The target was TD and POZ domain-containing protein 1.

Target sequence: MLQFMYTADHRDLRWNSACQLYEAADKYEILSLKKICSSFLVSDLSVTNACELLDLFDMHQDADEKQVVQNFILKRDAEVFNSEEWKRFIETNTKLAADTMVLKYKK

Starting nanobody, numbered sequentially along the chain: EVQLQESGGGLVQAGGSLRLSCAASGRTSGTREMGWFRQAPGKEREFVAEIIWLSGTTYYADSVKGRFTISRDNAKNTVYLQMNSLKPEDTAVYYCAADRNFKIDPDYWGQGTQVTVSS

Predicted starting complex, target first:
Amino acid sequence: MLQFMYTADHRDLRWNSACQLYEAADKYEILSLKKICSSFLVSDLSVTNACELLDLFDMHQDADEKQVVQNFILKRDAEVFNSEEWKRFIETNTKLAADTMVLKYKK
Amino acid sequence: EVQLQESGGGLVQAGGSLRLSCAASGRTSGTREMGWFRQAPGKEREFVAEIIWLSGTTYYADSVKGRFTISRDNAKNTVYLQMNSLKPEDTAVYYCAADRNFKIDPDYWGQGTQVTVSS
């Protein structure tokens, strides 16, 4: 797994594998593995994957990592809110998108 | 924790170039982004550029796009800011910053390096 993380040619495979492993670690309550996977996913955050990761952490009730992804989204709000990924996210995850946008005005 | 030291500032004529460096030392594991901010006299500190450490993805303020380039050297734990086509408006103290959680206000700051662009 770690060797995979360092090759650019396998970035999509690393991301998908980390998501699957995160979900498995959550299901089987392997907290150290869950943290390793979430840390990797957060370290690879981008405008194009932020919505997917926000949904993943919300679905698995990972409040701390969810907040980190929301920090990223609000920090990059001009790029994220104008992205095609965000437009689709509003349609598919309307409440989560709205809750995230409201954070911009709460500090 | 993480200690940041900037270098490469100085006086340059408009249209010239400078390269800033920021060496990170101490507990650098867990750092997710590093970048540059600047503060001109009497103004608030503003974002300039940043790089996400693992992915290498870069972000720039609109005022510097196309003129400034941020990069990193993994072996040296160092980030660089290549500043081309400098304008008097770029005159400021430039601060290196690092963060673990993508916070708007980074956790770690250098002491700053002065960049002065004369007309």

All structures and binding effects described here were computed, and none was measured in an experiment.

The first candidate carried Phe102→Ser in the binder's CDR3 loop, a mutation predicted to compromise binding. Phe102 had rested against a hydrophobic patch formed by the target's Val42, Leu45, Val68 and Phe72. With serine, no reliable bound arrangement emerged, probably because such a small, polar side chain could not cover that surface.

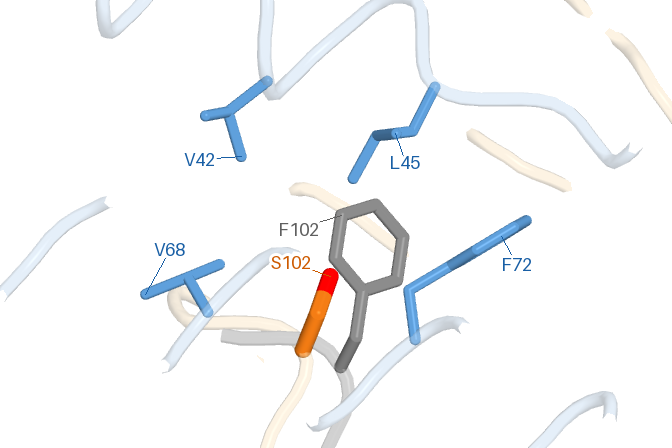
Phe102→Ser superimposed on the parent's pose, with the old side chain in gray, the new one in orange and target residues Val42, Leu45, Val68 and Phe72 in blue. In every panel, a dashed line is a polar contact in that particular model; the text follows the consensus of the predictions, so the two can differ.

Phe102→Leu made for a worse predicted binder. Leucine kept the position hydrophobic, yet the nanobody could no longer be placed on the target with confidence. Greasiness alone seemed insufficient, suggesting that the patch preferred the broad, flat face of an aromatic ring.

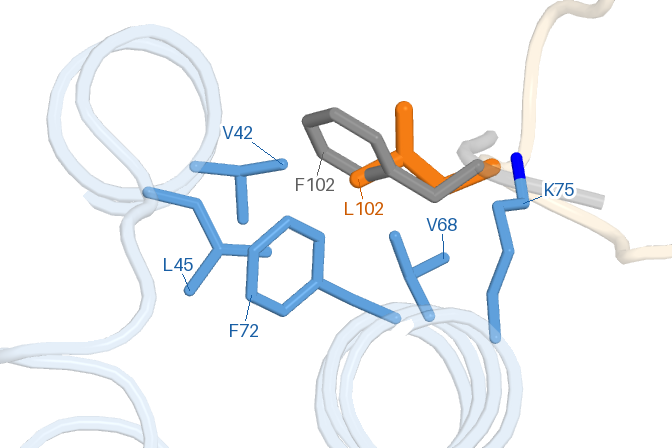
Phe102→Leu beside target residues Val42, Leu45, Val68, Phe72 and Lys75.

In CDR2, the computed effect of Tyr59→Val on binding was negative. The tyrosine had lain against the target's Arg76 and Glu79, whereas the valine candidate had no dependable pose. A short, branched side chain may have lacked the reach to meet those long, charged residues.

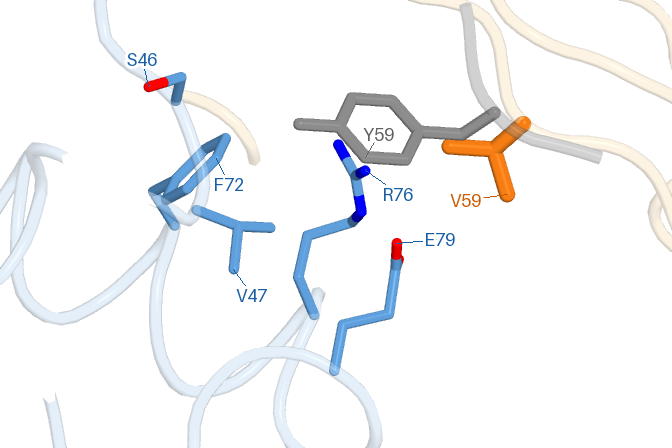
Tyr59→Val with target residues Ser46, Val47, Phe72, Arg76 and Glu79.

With Phe102→Asp, recognition of the target was expected to deteriorate. The model of the complex became uncertain once the ring against target Val42, Leu45, Val68 and Phe72 was gone. Burying a carboxylate among nonpolar groups is costly, which probably added to the loss of packing.

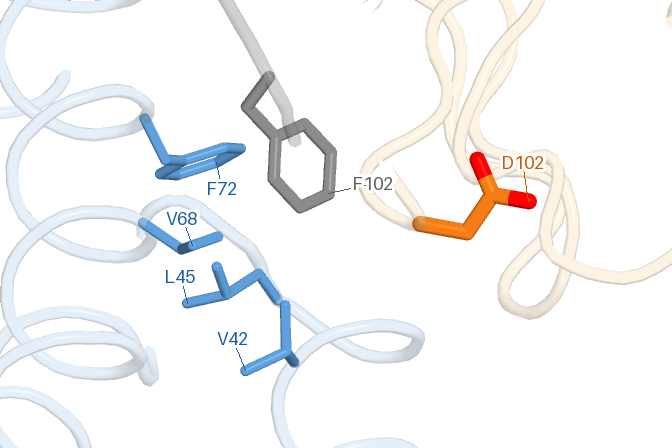
Phe102→Asp overlaid on the parent's pose, among target residues Val42, Leu45, Val68 and Phe72.

If Glu33→Pro were made in CDR1, the prediction ran, binding would suffer. Glu33 had formed a salt bridge with the target's Lys75, and the proline candidate yielded no convincing complex. Proline both removes the charge and restricts the backbone, so either change could have been responsible.

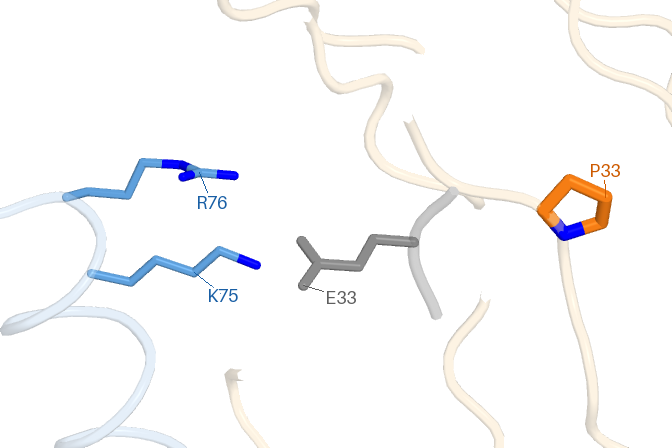
Glu33→Pro placed on the parent's pose, near target residues Lys75 and Arg76.

Asn101→Ile, in CDR3, was modelled as a poorer binder. Asn101 had touched the target's Val68 while its backbone hydrogen-bonded to the target's Asn71. Isoleucine could in principle do both, yet the binder's placement became unreliable, so the contacts did not explain this result.

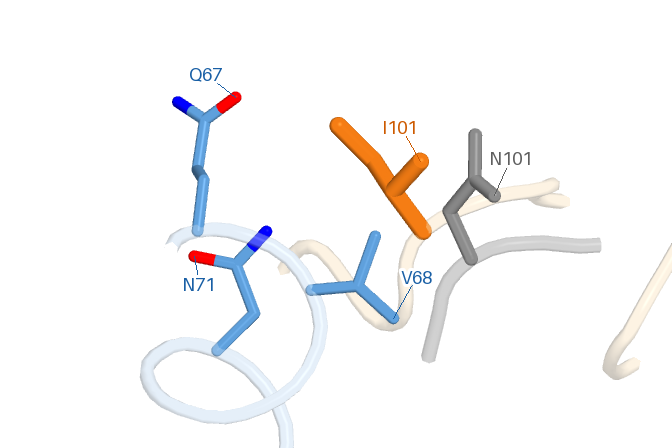
Asn101→Ile alongside target residues Gln67, Val68 and Asn71.

Phe102→Arg had a negative predicted effect on binding. Arginine offered bulk, but it brought a flexible, charged chain to the target's hydrophobic patch, probably a poor substitute for the ring. No trustworthy pose was found, and the starting design remained the parent sequence.

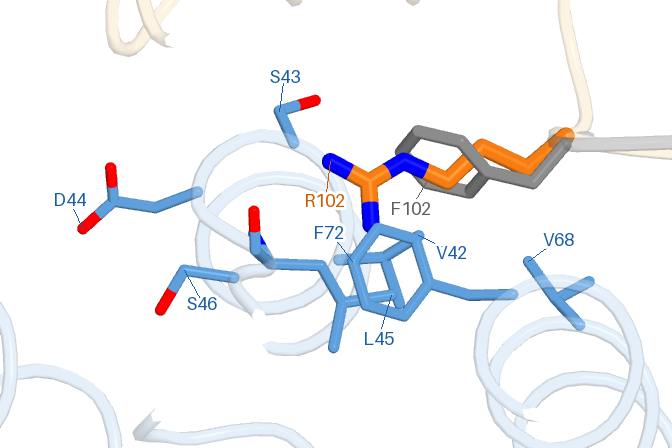
Phe102→Arg superimposed on the parent's pose, with target residues including Val42, Leu45, Val68 and Phe72.

With Glu50→Asp in CDR2, recognition was predicted to improve. Both acids formed salt bridges with the target's Lys75 and Arg76, but aspartate did so with a side chain one carbon shorter. Elsewhere, the binder's Phe102 gained contact with the target's Asn71, hinting that the shorter acid let the surfaces settle together differently. This candidate became the parent sequence.

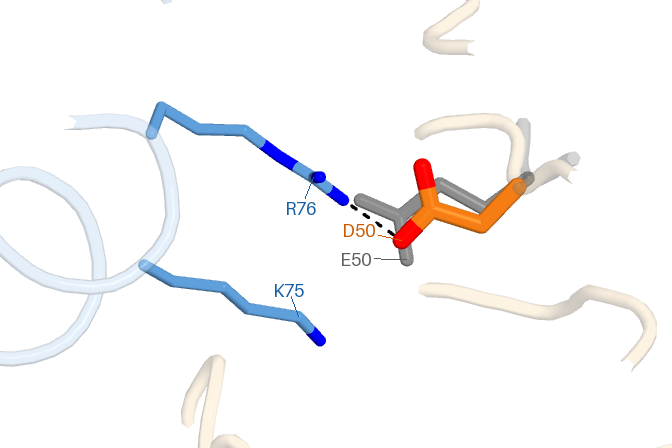
Glu50→Asp facing target residues Lys75 and Arg76.

If Asp50→Arg followed, binding was expected to be severely compromised. The mutation replaced the acid paired with target Lys75 and Arg76 with a positive charge, and no credible bound arrangement remained. Lost salt bridges and repulsion between like charges were the likely causes.

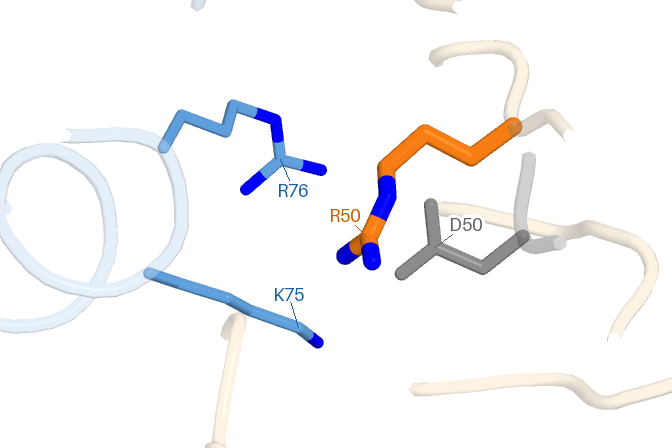
Asp50→Arg facing target residues Lys75 and Arg76.

Ile52→Leu, also in CDR2, gave a far better predicted binder. Isoleucine had only grazed the target's Ser43, Leu45 and Phe72, and leucine merely brushed the latter two. The gains appeared elsewhere: binder Arg32 hydrogen-bonded to the backbone of target Ser39, and binder Leu54 met target Asp44. Moving the side chain's branch point may have helped these neighbors fit. Leu52 joined Asp50 in the parent sequence.

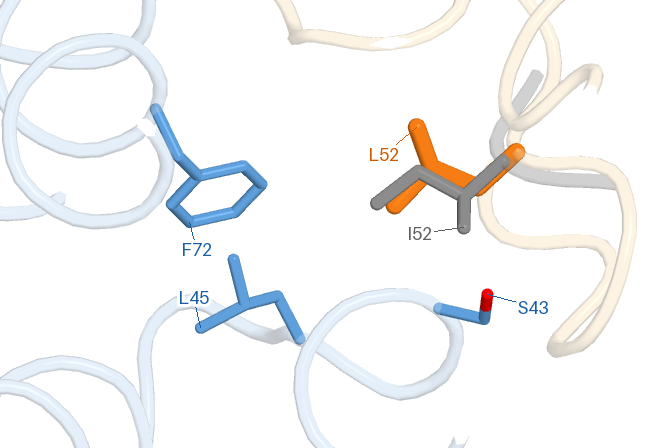
Ile52→Leu near target residues Ser43, Leu45 and Phe72.

The modelled effect of Tyr59→Leu on binding was negative. Leucine kept the tyrosine's contact with target Arg76, and the backbone of binder Thr58 gained a hydrogen bond to that arginine. However, binder Glu33 lost a salt bridge it had made to Arg76 in the parent, and binder Ile104 lost contact with target Lys75. Together with the valine result, this suggested that tyrosine supported the region better than an aliphatic side chain did.

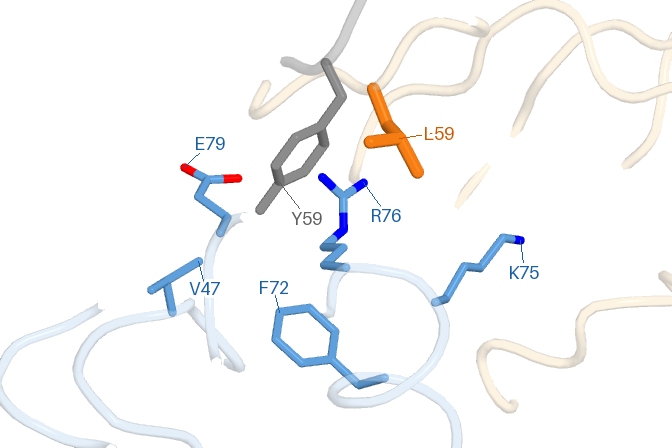
Tyr59→Leu with target residues Val47, Phe72, Lys75, Arg76 and Glu79.

With Phe102→Tyr, recognition was expected to improve greatly. The ring kept its contacts with target Leu45, Val68, Asn71 and Phe72 and also lay against Val42, a contact the current parent lacked. Tyrosine additionally hydrogen-bonded to the backbone of Val42. Its hydroxyl apparently supplied a polar anchor without sacrificing aromatic packing. Tyr102 was carried forward with Asp50 and Leu52.

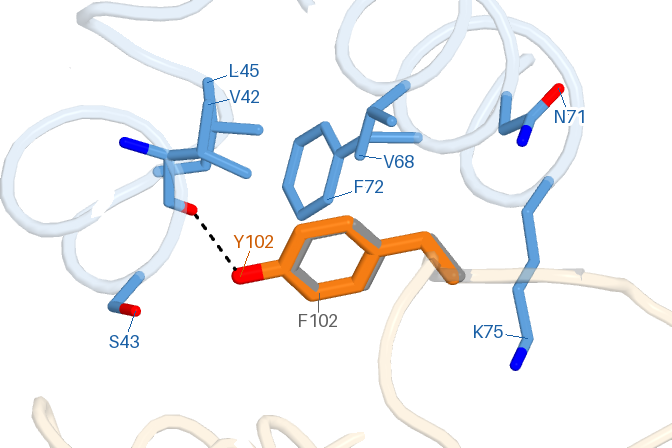
Phe102→Tyr among target residues including Val42, Leu45, Val68, Asn71 and Phe72.

If Tyr102→Met were made, predicted binding would fall sharply. Methionine still reached target Leu45, Val68 and Phe72 and made a backbone hydrogen bond to Lys75, but it gave up the interactions with Val42 and Asn71. Binder Arg32 also lost its hydrogen bonds to target Ser39 and Ser43. A new salt bridge from Arg32 to target Glu65, and contact between binder Tyr59 and target Phe72, apparently did not compensate.

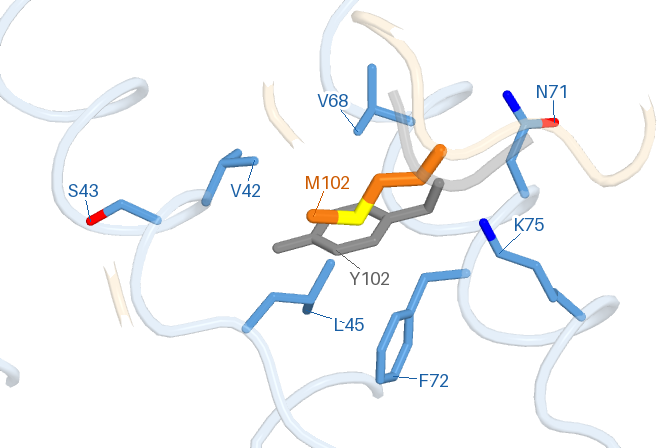
Tyr102→Met among target residues including Val42, Leu45, Val68, Phe72 and Lys75.

Arg32→Met, in CDR1, was modelled as a much worse binder. In the parent sequence, Arg32 hydrogen-bonded to the backbone and side chain of target Ser39 and to Ser43, while leaning on Val42 and Ser43. Methionine has length but cannot donate those bonds, which may explain why no secure pose emerged.

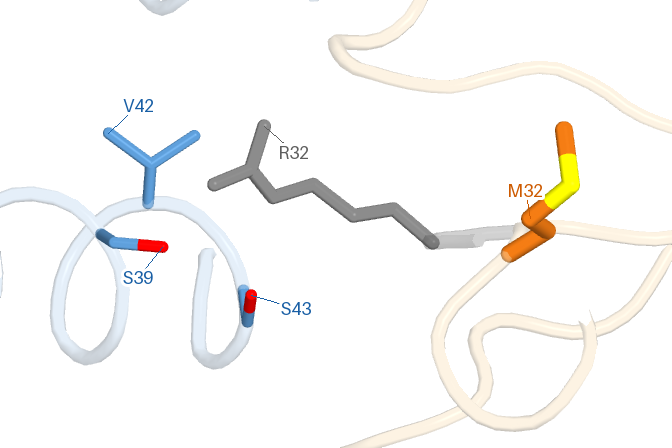
Arg32→Met overlaid on the parent's pose, beside target residues Ser39, Val42 and Ser43.

The computed effect of Arg32→Phe on binding was strongly negative. A rigid, nonpolar ring replaced the group that had bonded to the target's serines, and the binder's position became uncertain. Aromatic bulk seemed a poor match for this polar stretch of helix.

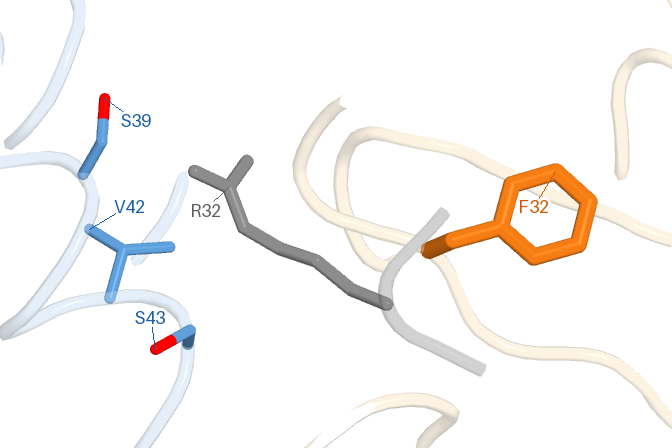
Arg32→Phe beside target residues Ser39, Val42 and Ser43.

With Arg32→Lys, recognition was predicted to deteriorate markedly. Lysine preserved the positive charge and the packing against target Val42 and Ser43, but made none of the hydrogen bonds. That pointed to arginine's guanidinium group, which can donate in several directions at once, as the feature that mattered.

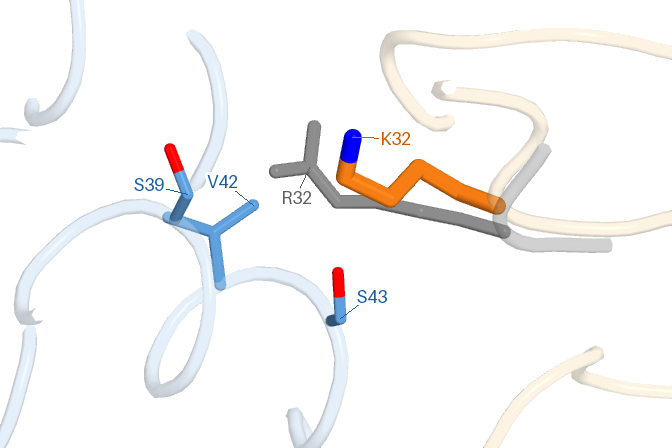
Arg32→Lys next to target residues Ser39, Val42 and Ser43.

If Tyr102→Glu were made, binding was expected to be badly compromised. Glutamate could neither reproduce the ring's packing nor, when charged, donate a hydrogen bond to the backbone of target Val42. No reliable complex was obtained, consistent with the other charged residues tried at this position.

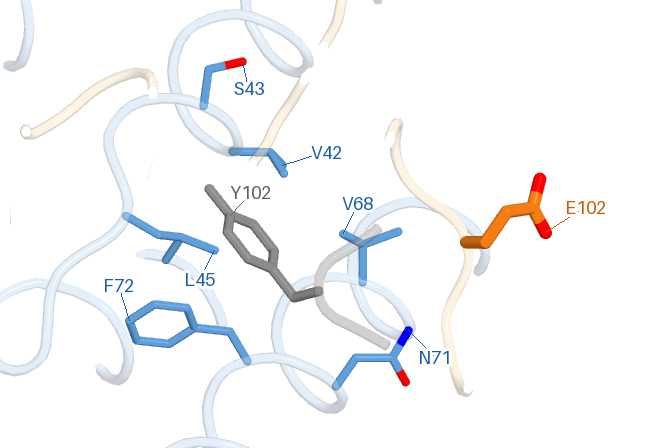
Tyr102→Glu placed on the parent's pose, with target residues including Val42, Leu45, Val68 and Phe72.

The best design overall was Glu50→Asp/Ile52→Leu/Phe102→Tyr, which had a confidently modelled interface and was predicted to bind far better than the starting nanobody.

Final sequence: EVQLQESGGGLVQAGGSLRLSCAASGRTSGTREMGWFRQAPGKEREFVADILWLSGTTYYADSVKGRFTISRDNAKNTVYLQMNSLKPEDTAVYYCAADRNYKIDPDYWGQGTQVTVSS

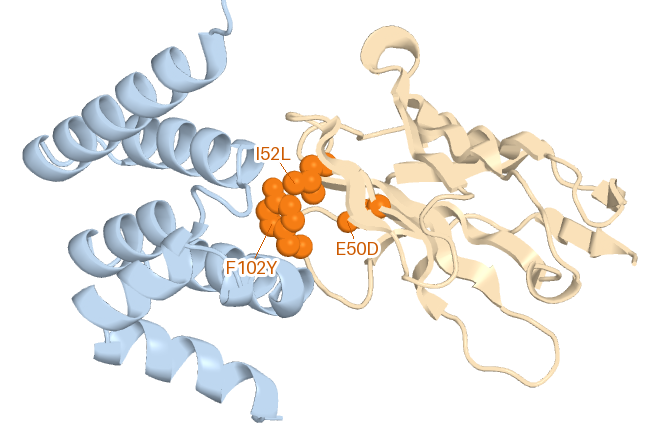
The whole final complex, with the target in pale blue, the binder in pale orange and the side chains of Glu50→Asp/Ile52→Leu/Phe102→Tyr as orange spheres.

For this target, the predictions favored an aromatic ring at binder position 102 to cover the patch of Val42, Leu45, Val68 and Phe72, ideally a tyrosine that also bonded to the target's backbone. They favored arginine at binder position 32 for hydrogen bonds to target Ser39 and Ser43. Opposite the target's Lys75 and Arg76 they favored acids, with glutamate at binder position 33 and aspartate over glutamate at 50.

Around those anchors, the preferred binder had leucine at 52, seemingly for an indirect effect on fit, tyrosine at 59 against target Arg76 and Glu79, and asparagine at 101 against target Val68 and Asn71. The binder's Leu54, Lys103 and Ile104 also made contacts but were never varied. The predictions argued against small, aliphatic or charged residues at 102, a positive charge at 50, proline at 33, isoleucine at 101 and aliphatic replacements at 59. At 32, even the seemingly conservative lysine was strongly disfavored.